Scientist: A tryptophan flanked by acidic residues marks this site on the Ricin B lectin domain-containing protein from Streptomyces sp. SID5473. The target sequence is: MASDDETARAEDPPAVSGPPPASLPPDGYVRLRPVSAPQFCLTDGRVTDGRYTPLVAVQDLCSTVTPQATTLESLGGDSYRIVWHHPDYGKGCLKVLTEGTGRGLLEPWDDCTRSSRFHAELSGPPGGNTFVLRVDGQGCVGIRDGSPDAGAEAVMGRCTAADHQIFVIDPI

The starting antibody Fv is: VH: QVQLQQPGTELVKPGASVKLSCKASGYTFTFDEFHWVKQRPGQGLEWIGHIIWVTGKTNYNEKFKRMATLTVDKSSSTAYMQLSSLTSEDSAVYYCARNNDYWTFAFDYWGQGTSVTVSS VL: EIQMTQTTSSLSASLGDRVTISCRASQDLHERGNWYQQKPDGTVKLLIYYSYKLYSGVPSRFSGSGSGTDYSLTISNLEQEDIATYFCQQEVDIPHTFGGGTKLEIK

Folding the sequences together gives this model.
Amino acid sequence: MASDDETARAEDPPAVSGPPPASLPPDGYVRLRPVSAPQFCLTDGRVTDGRYTPLVAVQDLCSTVTPQATTLESLGGDSYRIVWHHPDYGKGCLKVLTEGTGRGLLEPWDDCTRSSRFHAELSGPPGGNTFVLRVDGQGCVGIRDGSPDAGAEAVMGRCTAADHQIFVIDPI
Amino acid sequence: QVQLQQPGTELVKPGASVKLSCKASGYTFTFDEFHWVKQRPGQGLEWIGHIIWVTGKTNYNEKFKRMATLTVDKSSSTAYMQLSSLTSEDSAVYYCARNNDYWTFAFDYWGQGTSVTVSS
Amino acid sequence: EIQMTQTTSSLSASLGDRVTISCRASQDLHERGNWYQQKPDGTVKLLIYYSYKLYSGVPSRFSGSGSGTDYSLTISNLEQEDIATYFCQQEVDIPHTFGGGTKLEIK
């Protein structure tokens, strides 16, 4: 009957500050790699059918392209801007498009005050580096159709915790 | 310092083709798009299509898809638009324009335009 | 295809005036409304992009605003060199359509 119960009665809640924070993404420059295809990094690219013409987030080979150097700029708690740092064109902050032909795509904007707030939620063991990226009212970042192909767009979708909606966030 | 140079005029007979040029100078970029825009006399601006400098990929306004062909020659830094099977409705000024603001996609530089006249 | 409508085709104003030119899109542009100036000699220049951003080298008397489907260009303290036709434009979807233009004249 070890199981159970003597220890429970002996313990009071800790009187100290709240619980330790959940695992957070790394500071500094990182890359965002979908678990469904971890050889790829999120970077800028064009929509495959060409209808929506501004640059958007796509997956492409980390080893053969220089992905946008990325930082996660804290907005407090688990909330961040996703910031891309282009060596020639400066920084762009990802914004989820909510209407029109680009609906659900993530577009870099040079006005970061209008960019989206991403909740980086740990998806794995404590201390790990895999996250779901959720935007209030817009769902979770994923790879369109779970595609294994270079050039597939990042898109918002209903949060399912499938591998194409989980990202390794690791230092460059 | 960025310049897009176009010839001033082209005279063409009905049914013929013309190849319009747009020579770019004063910059080096990886995501340039070259756009072509038509303006008939006294009328507004009509987008024809674009070509992505690095890849050669094109997109066209459906209205022009059967008559316009966009190409680039990287060695001469020149974009081209060939218009085929011309009629009098194709008499217009044709502008080339650049989209090189990586985050904003606006036509930040325009050529002077080429006036194409289709007449016998 | 996205329709861009400038209901005012011609506008007459005096030097020093403040004028506003309107443009409506048939669907949401995500604040990606652009404005261009075409001088009488045919020269075309970018004025405003992202609905509100002033392009480098454009005089500060030009400003833009708008969101969704409704966009406007404002010229404060009108000058003689502002005689031109003004076009709104979208680059959200192909074909990248322009408004019909608003011709500005100084009386």

Colleague: The structures are computed, and each binding change reflects a model's assessment of the variant's interface, with nothing measured. HC and LC mark the antibody's heavy and light chain residues, numbered sequentially along each chain.

Scientist: How would you characterise the impact of LC His30Tyr on the bound state?

Colleague: It is predicted to be destabilised. This CDR-L1 histidine rests against target Glu99 and hydrogen-bonds to its backbone. With tyrosine, the model finds no reliable pose, possibly because the larger ring fits poorly. The parent sequence stays.

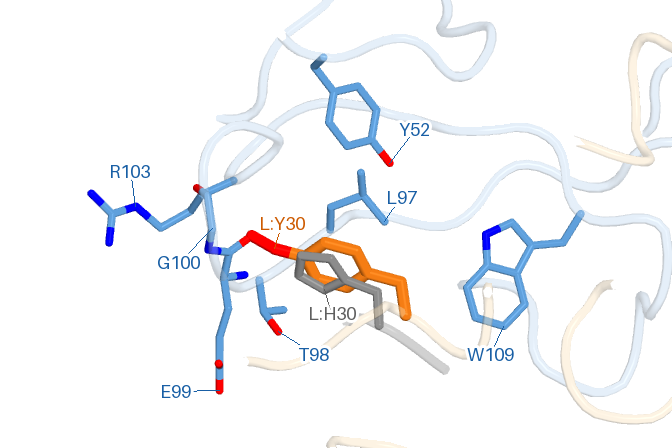
LC His30Tyr, with the old side chain gray, the new one orange and target residues, including Leu97, Thr98 and Glu99, blue. In every panel, a dashed line is a polar contact in that particular model; the description keeps to bonds found in a majority of the models.

Scientist: Would LC His30Asn make a stronger or weaker binder?

Colleague: Much stronger, by prediction. Asparagine hydrogen-bonds to the target backbone at both Thr98 and Glu99 and lies against Leu97, suggesting that a short amide suits this loop. Elsewhere, HC Thr30 and HC Phe31 reach target Tyr89, and HC Trp103 meets target Trp109. This becomes the parent sequence.

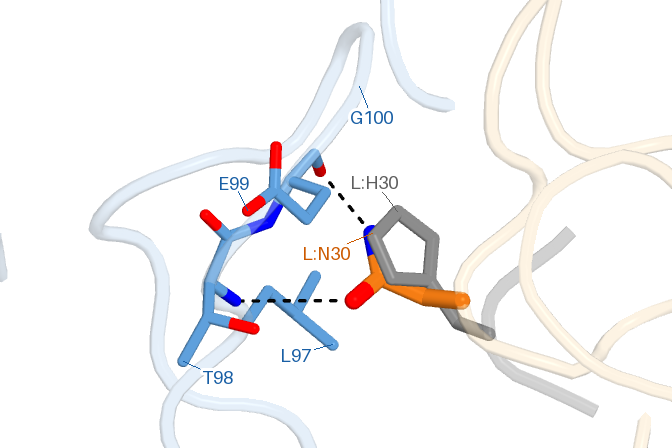
LC His30Asn beside target Leu97, Thr98, Glu99 and Gly100.

Scientist: Is HC Ile52Val neutral as far as binding goes?

Colleague: Yes, about neutral in the model. Shortening this CDR-H2 side chain loses its packing against target Arg46, so that contact seems dispensable. LC Arg32 also settles against target Glu107. Isoleucine stays.

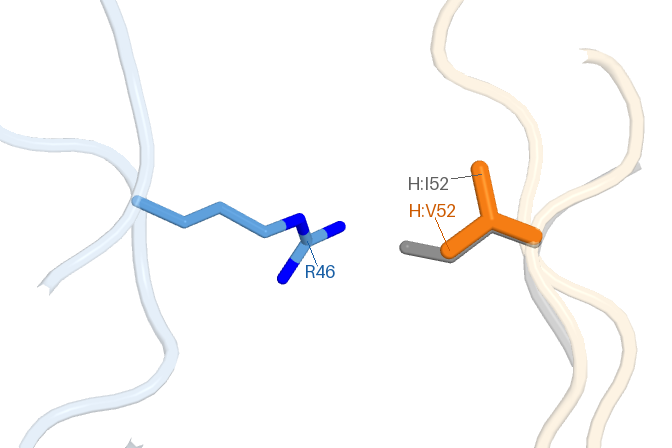
HC Ile52Val beside target Arg46.

Scientist: If we make LC Asn30Trp, do we lose affinity?

Colleague: Yes, predicted affinity falls sharply. Asparagine's hydrogen bonds to the target backbone give way to an uncertain pose. As with tyrosine, bulk is a plausible cause. Asparagine stays.

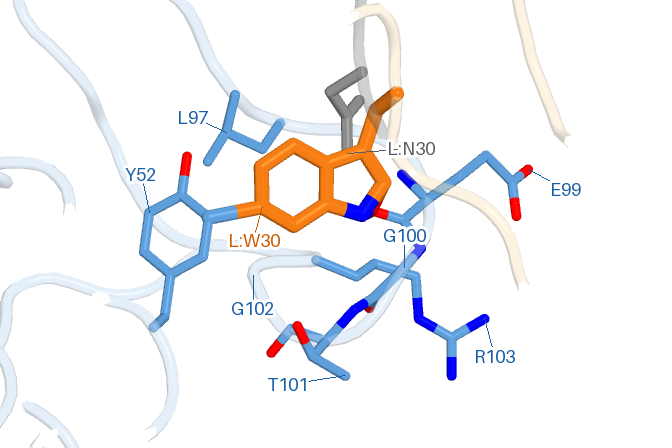
LC Asn30Trp near target Tyr52, Leu97 and Glu99.

Scientist: What does HC Phe105Leu/LC Asn30Leu do to the bound state?

Colleague: The modelled complex is greatly destabilised, and neither mutation is kept. In the parent sequence, HC Phe105 in CDR-H3 lies against target Pro54 and Leu55. The variant has no dependable pose. Leucine can reproduce neither that flat ring nor asparagine's side-chain hydrogen bonds, so either mutation, or both, could be responsible.

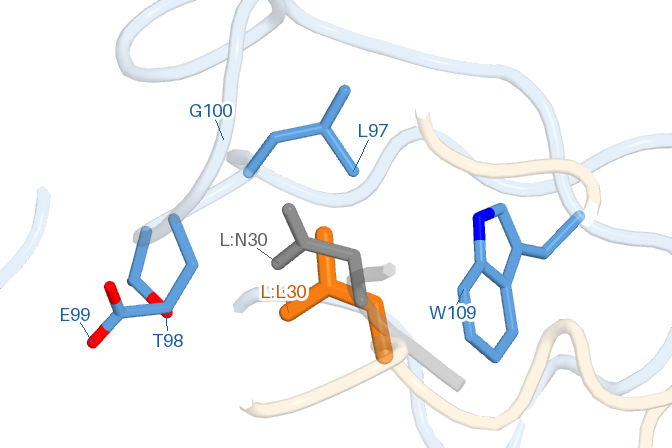
LC Asn30Leu near target Leu97, Thr98 and Glu99.

Scientist: Would you call LC Arg32Glu a stronger or weaker binder?

Colleague: Neither; predicted binding is comparable. This CDR-L1 arginine touches target Pro54 and forms a salt bridge with target Glu107. Glutamate puts like charges together, but hydrogen-bonds to target Tyr52 and contacts target Trp109, which may compensate. Other contacts shift too, with HC Trp103 gaining hydrogen bonds to the target backbone while losing target Trp109. Arginine stays.

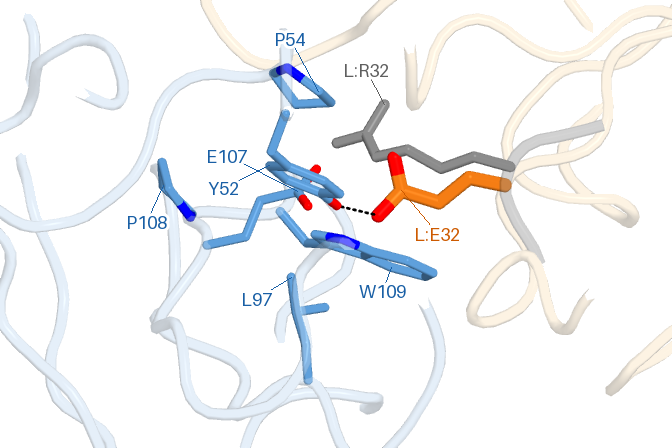
LC Arg32Glu among target Tyr52, Pro54, Glu107 and Trp109.

Scientist: Is LC Asp93Leu/Ile94Tyr a neutral change?

Colleague: No, it is predicted to be beneficial. In CDR-L3, leucine gives up aspartate's salt bridge to target Arg51 and its contact with target Thr101, but still leans on that arginine. Tyrosine rests against target Thr53, which isoleucine only grazes. Better packing may outweigh the lost charge pair, though neither mutation can be credited alone. Both enter the parent sequence.

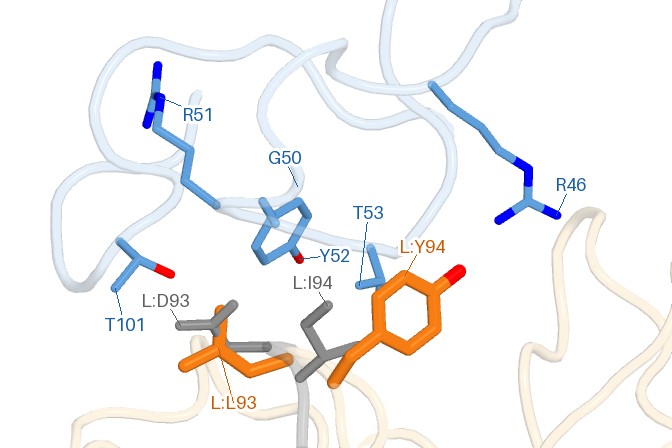
LC Asp93Leu/Ile94Tyr near target Arg51, Thr53 and Thr101.

Scientist: Does HC Tyr102Ile cost us affinity?

Colleague: No, we are expected to gain it. This CDR-H3 tyrosine hydrogen-bonds to target Asp44 and Gln68 and touches target His86. Isoleucine drops those contacts but keeps the packing against target Asp44, Leu55 and Tyr89, while HC Asp101 also reaches that tyrosine. Perhaps a compact hydrophobic side chain lets the loop sit better. The mutation is carried forward.

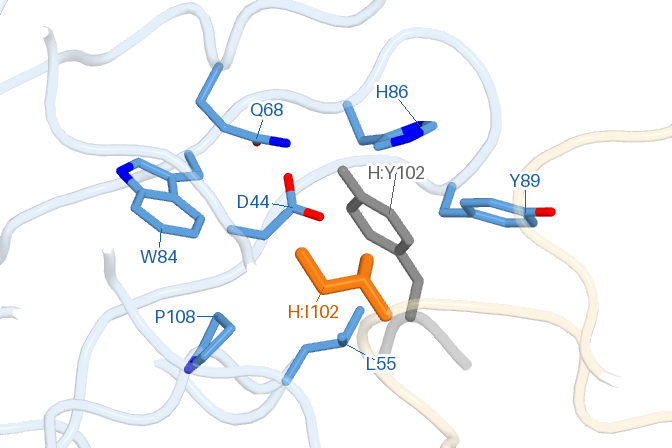
HC Tyr102Ile among target Asp44, Leu55, Gln68, His86 and Tyr89.

Scientist: How does LC Arg32Trp affect the bound state?

Colleague: It is strongly destabilised in the prediction. Arginine pairs with target Glu107, whereas the tryptophan variant cannot be placed with confidence. Since glutamate is tolerated, rigid bulk is a likelier problem than the missing positive charge. Arginine stays.

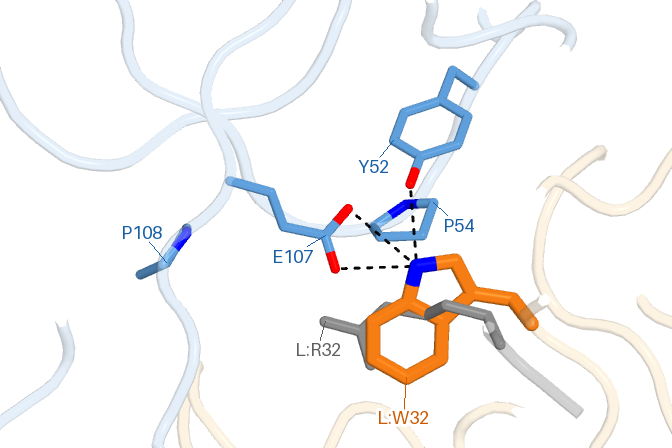
LC Arg32Trp near target Tyr52, Pro54, Glu107 and Pro108.

Scientist: Would HC Ile102Tyr/LC Arg32Trp bind more strongly or more weakly?

Colleague: Far more weakly, as modelled. Tyrosine regains a hydrogen bond to target Asp44 and contact with target His86, while tryptophan replaces the salt bridge to target Glu107 with a hydrogen bond and packing. The light chain gains contacts at target Gly100 and Arg114, but the heavy chain loses some at target Arg46 and Tyr89. Each residue also fares worse when compared singly, so both may contribute. Neither is kept.

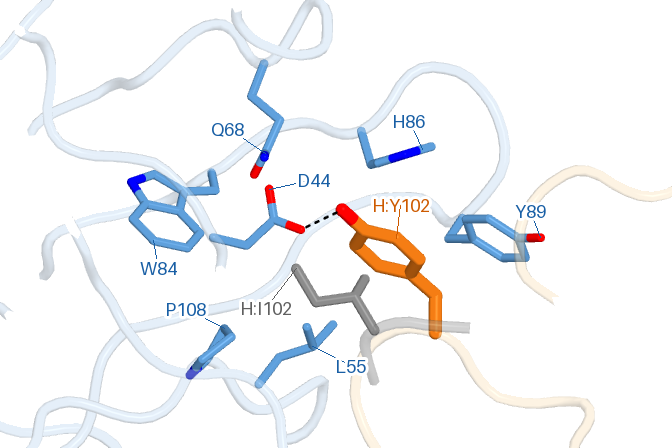
HC Ile102Tyr among target Asp44, Leu55, His86 and Tyr89.

Scientist: Is HC Phe31Tyr neutral for binding?

Colleague: Yes, roughly neutral by prediction. The CDR-H1 phenylalanine only brushes target Thr66. Tyrosine hydrogen-bonds to target Asp44 and Gln68 and sits against target Leu55 and His86, while HC Thr30 loses its bond to target Tyr89. As at HC position 102, a tyrosine reaching these polar groups brings no evident advantage. Phenylalanine stays.

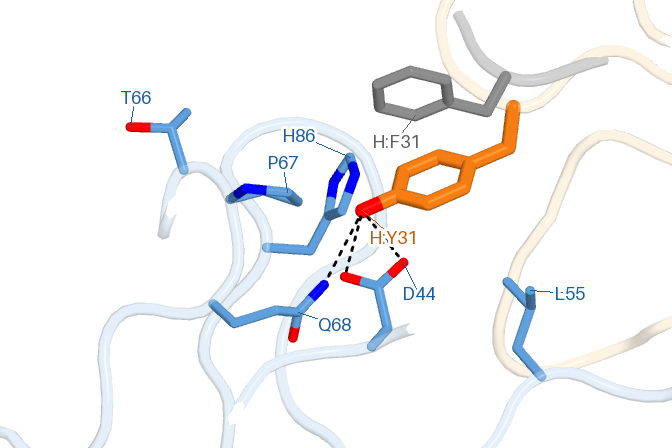
HC Phe31Tyr near target Asp44, Leu55, Thr66, Gln68 and His86.

Scientist: If we make HC Asn100Thr, do we lose affinity?

Colleague: No, computed affinity is kept. This CDR-H3 residue bonds to target Tyr89 through its backbone in both versions, which probably explains the tolerance. HC Phe31 also gains contact with that tyrosine. The parent sequence is unchanged.

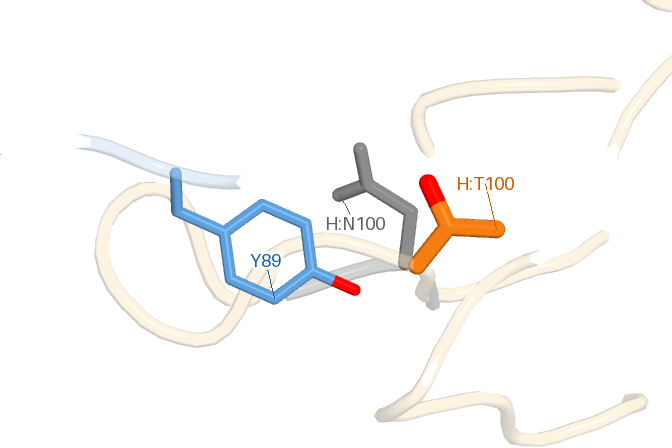
HC Asn100Thr beside target Tyr89.

Scientist: What is the impact of HC Trp103Met on the bound state?

Colleague: A large destabilisation is predicted. This CDR-H3 tryptophan nestles against target Trp84, the stretch from Tyr89 to Gly92, Pro108 and Asp110, and hydrogen-bonds to the target backbone at Tyr89 and Gly90. Methionine loses those bonds and the packing against target Trp84, Gly90 and Lys91. The site appears to need indole's breadth and hydrogen bonding, which a flexible hydrophobic chain cannot supply. Tryptophan stays.

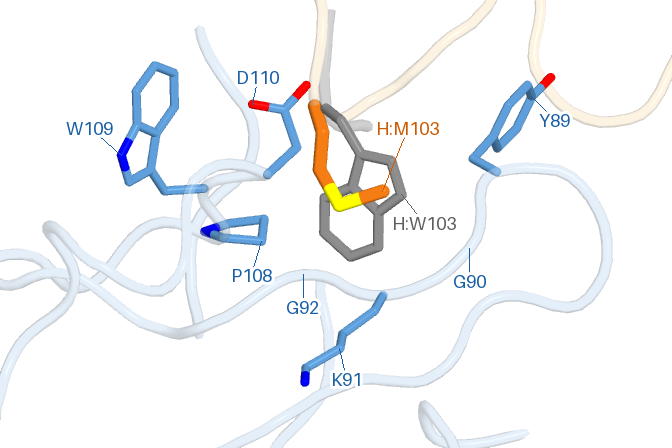
HC Trp103Met among target Tyr89, Gly90, Lys91, Gly92, Pro108 and Asp110.

Scientist: Would LC Val92Phe give a stronger or weaker binder?

Colleague: Much weaker, according to the model. This CDR-L3 valine touches target Tyr52 and pairs backbone to backbone with target Thr53. Phenylalanine yields no trustworthy pose, perhaps because such a close approach leaves little room for a ring. Valine stays.

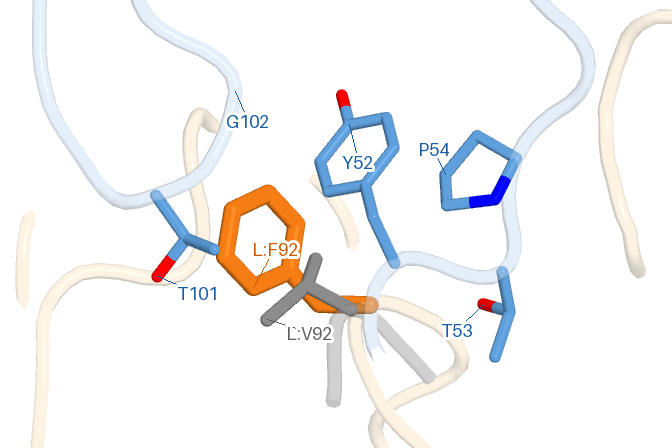
LC Val92Phe near target Tyr52, Thr53 and Pro54.

Scientist: Is LC Tyr50Asn a neutral change?

Colleague: Yes, predicted binding is similar. This CDR-L2 tyrosine hydrogen-bonds to target Lys95 and Glu107 and lies against target Trp109. Asparagine keeps only the tryptophan contact, and LC Lys53 loses its salt bridge to target Asp110. CDR-L1 may compensate, as LC Glu31 and LC Arg32 meet target Trp109 and the glutamate pairs with target Arg114. Tyrosine stays.

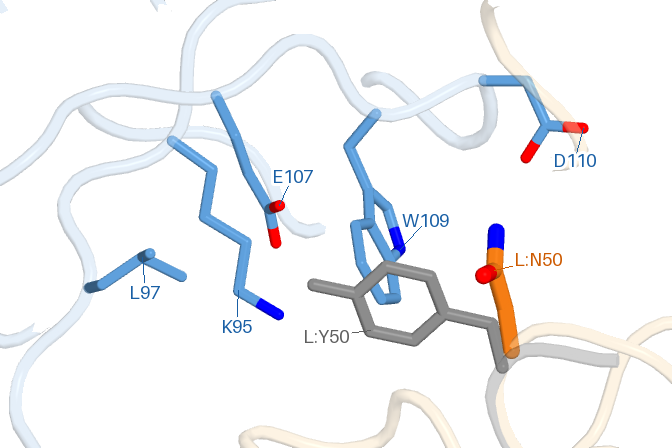
LC Tyr50Asn near target Lys95, Glu107, Trp109 and Asp110.

Scientist: Do we lose affinity with LC Tyr50His?

Colleague: No, it is expected to hold. Histidine retains the hydrogen bond to target Glu107 and the packing against target Trp109. Both this position and LC Glu31 let go of target Lys95, while contacts elsewhere shift. Together with the asparagine result, this suggests that tyrosine's bond to that lysine is optional. The mutation is not adopted.

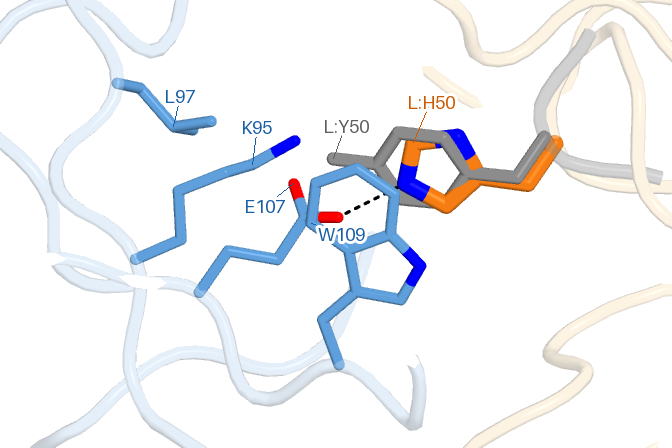
LC Tyr50His near target Lys95, Leu97, Glu107 and Trp109.

Scientist: How does LC Asp28Glu affect the bound state?

Colleague: It is essentially unaltered in the model. The longer CDR-L1 side chain touches target Glu99 and hydrogen-bonds to the backbone of target Gly100, and LC Asn30 adds contacts with target Glu99. Like charges remain close with either acid, and the contacts do not explain the lack of gain. Aspartate stays.

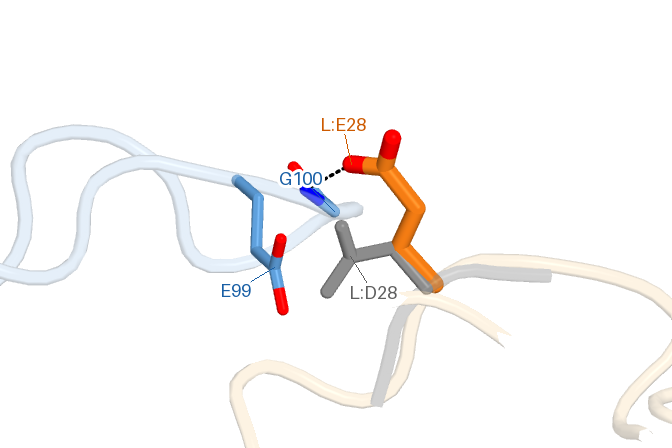
LC Asp28Glu beside target Glu99 and Gly100.

Scientist: Which design comes out best overall?

Colleague: The one carrying HC Tyr102Ile and LC His30Asn/Asp93Leu/Ile94Tyr. It has a confidently modelled interface and is predicted to bind far better than the start. Its sequence is: VH: QVQLQQPGTELVKPGASVKLSCKASGYTFTFDEFHWVKQRPGQGLEWIGHIIWVTGKTNYNEKFKRMATLTVDKSSSTAYMQLSSLTSEDSAVYYCARNNDIWTFAFDYWGQGTSVTVSS VL: EIQMTQTTSSLSASLGDRVTISCRASQDLNERGNWYQQKPDGTVKLLIYYSYKLYSGVPSRFSGSGSGTDYSLTISNLEQEDIATYFCQQEVLYPHTFGGGTKLEIK

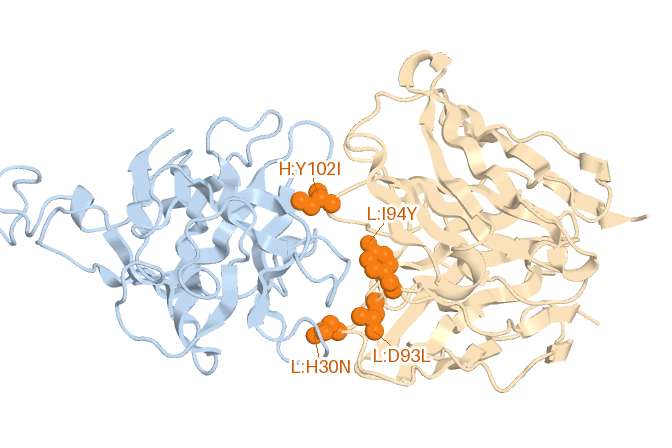
The whole final complex, with the target pale blue, the binder pale orange and side chains that differ from the start as orange spheres.

Scientist: So what does this target want from a binder?

Colleague: In CDR-H3, the predictions favor tryptophan at HC 103, spread against the target's Tyr89 to Gly92 stretch, and compact, hydrophobic isoleucine at HC 102. In the light chain, they favor a small amide at LC 30 to bond with the target backbone at Glu99, and a small side chain such as valine at LC 92. Leucine and tyrosine at LC 93 and 94 are favored as a pair, packing against target Arg51 and Thr53. LC 32 appears to accept a flexible side chain of either charge, while HC 31, 52 and 100 and LC 28 and 50 tolerate the substitutions tried.

The predictions argue against large aromatic residues at LC 30, 32 and 92, and against trading HC Trp103 for methionine. Fit appears to matter more here than simply adding hydrogen bonds or salt bridges.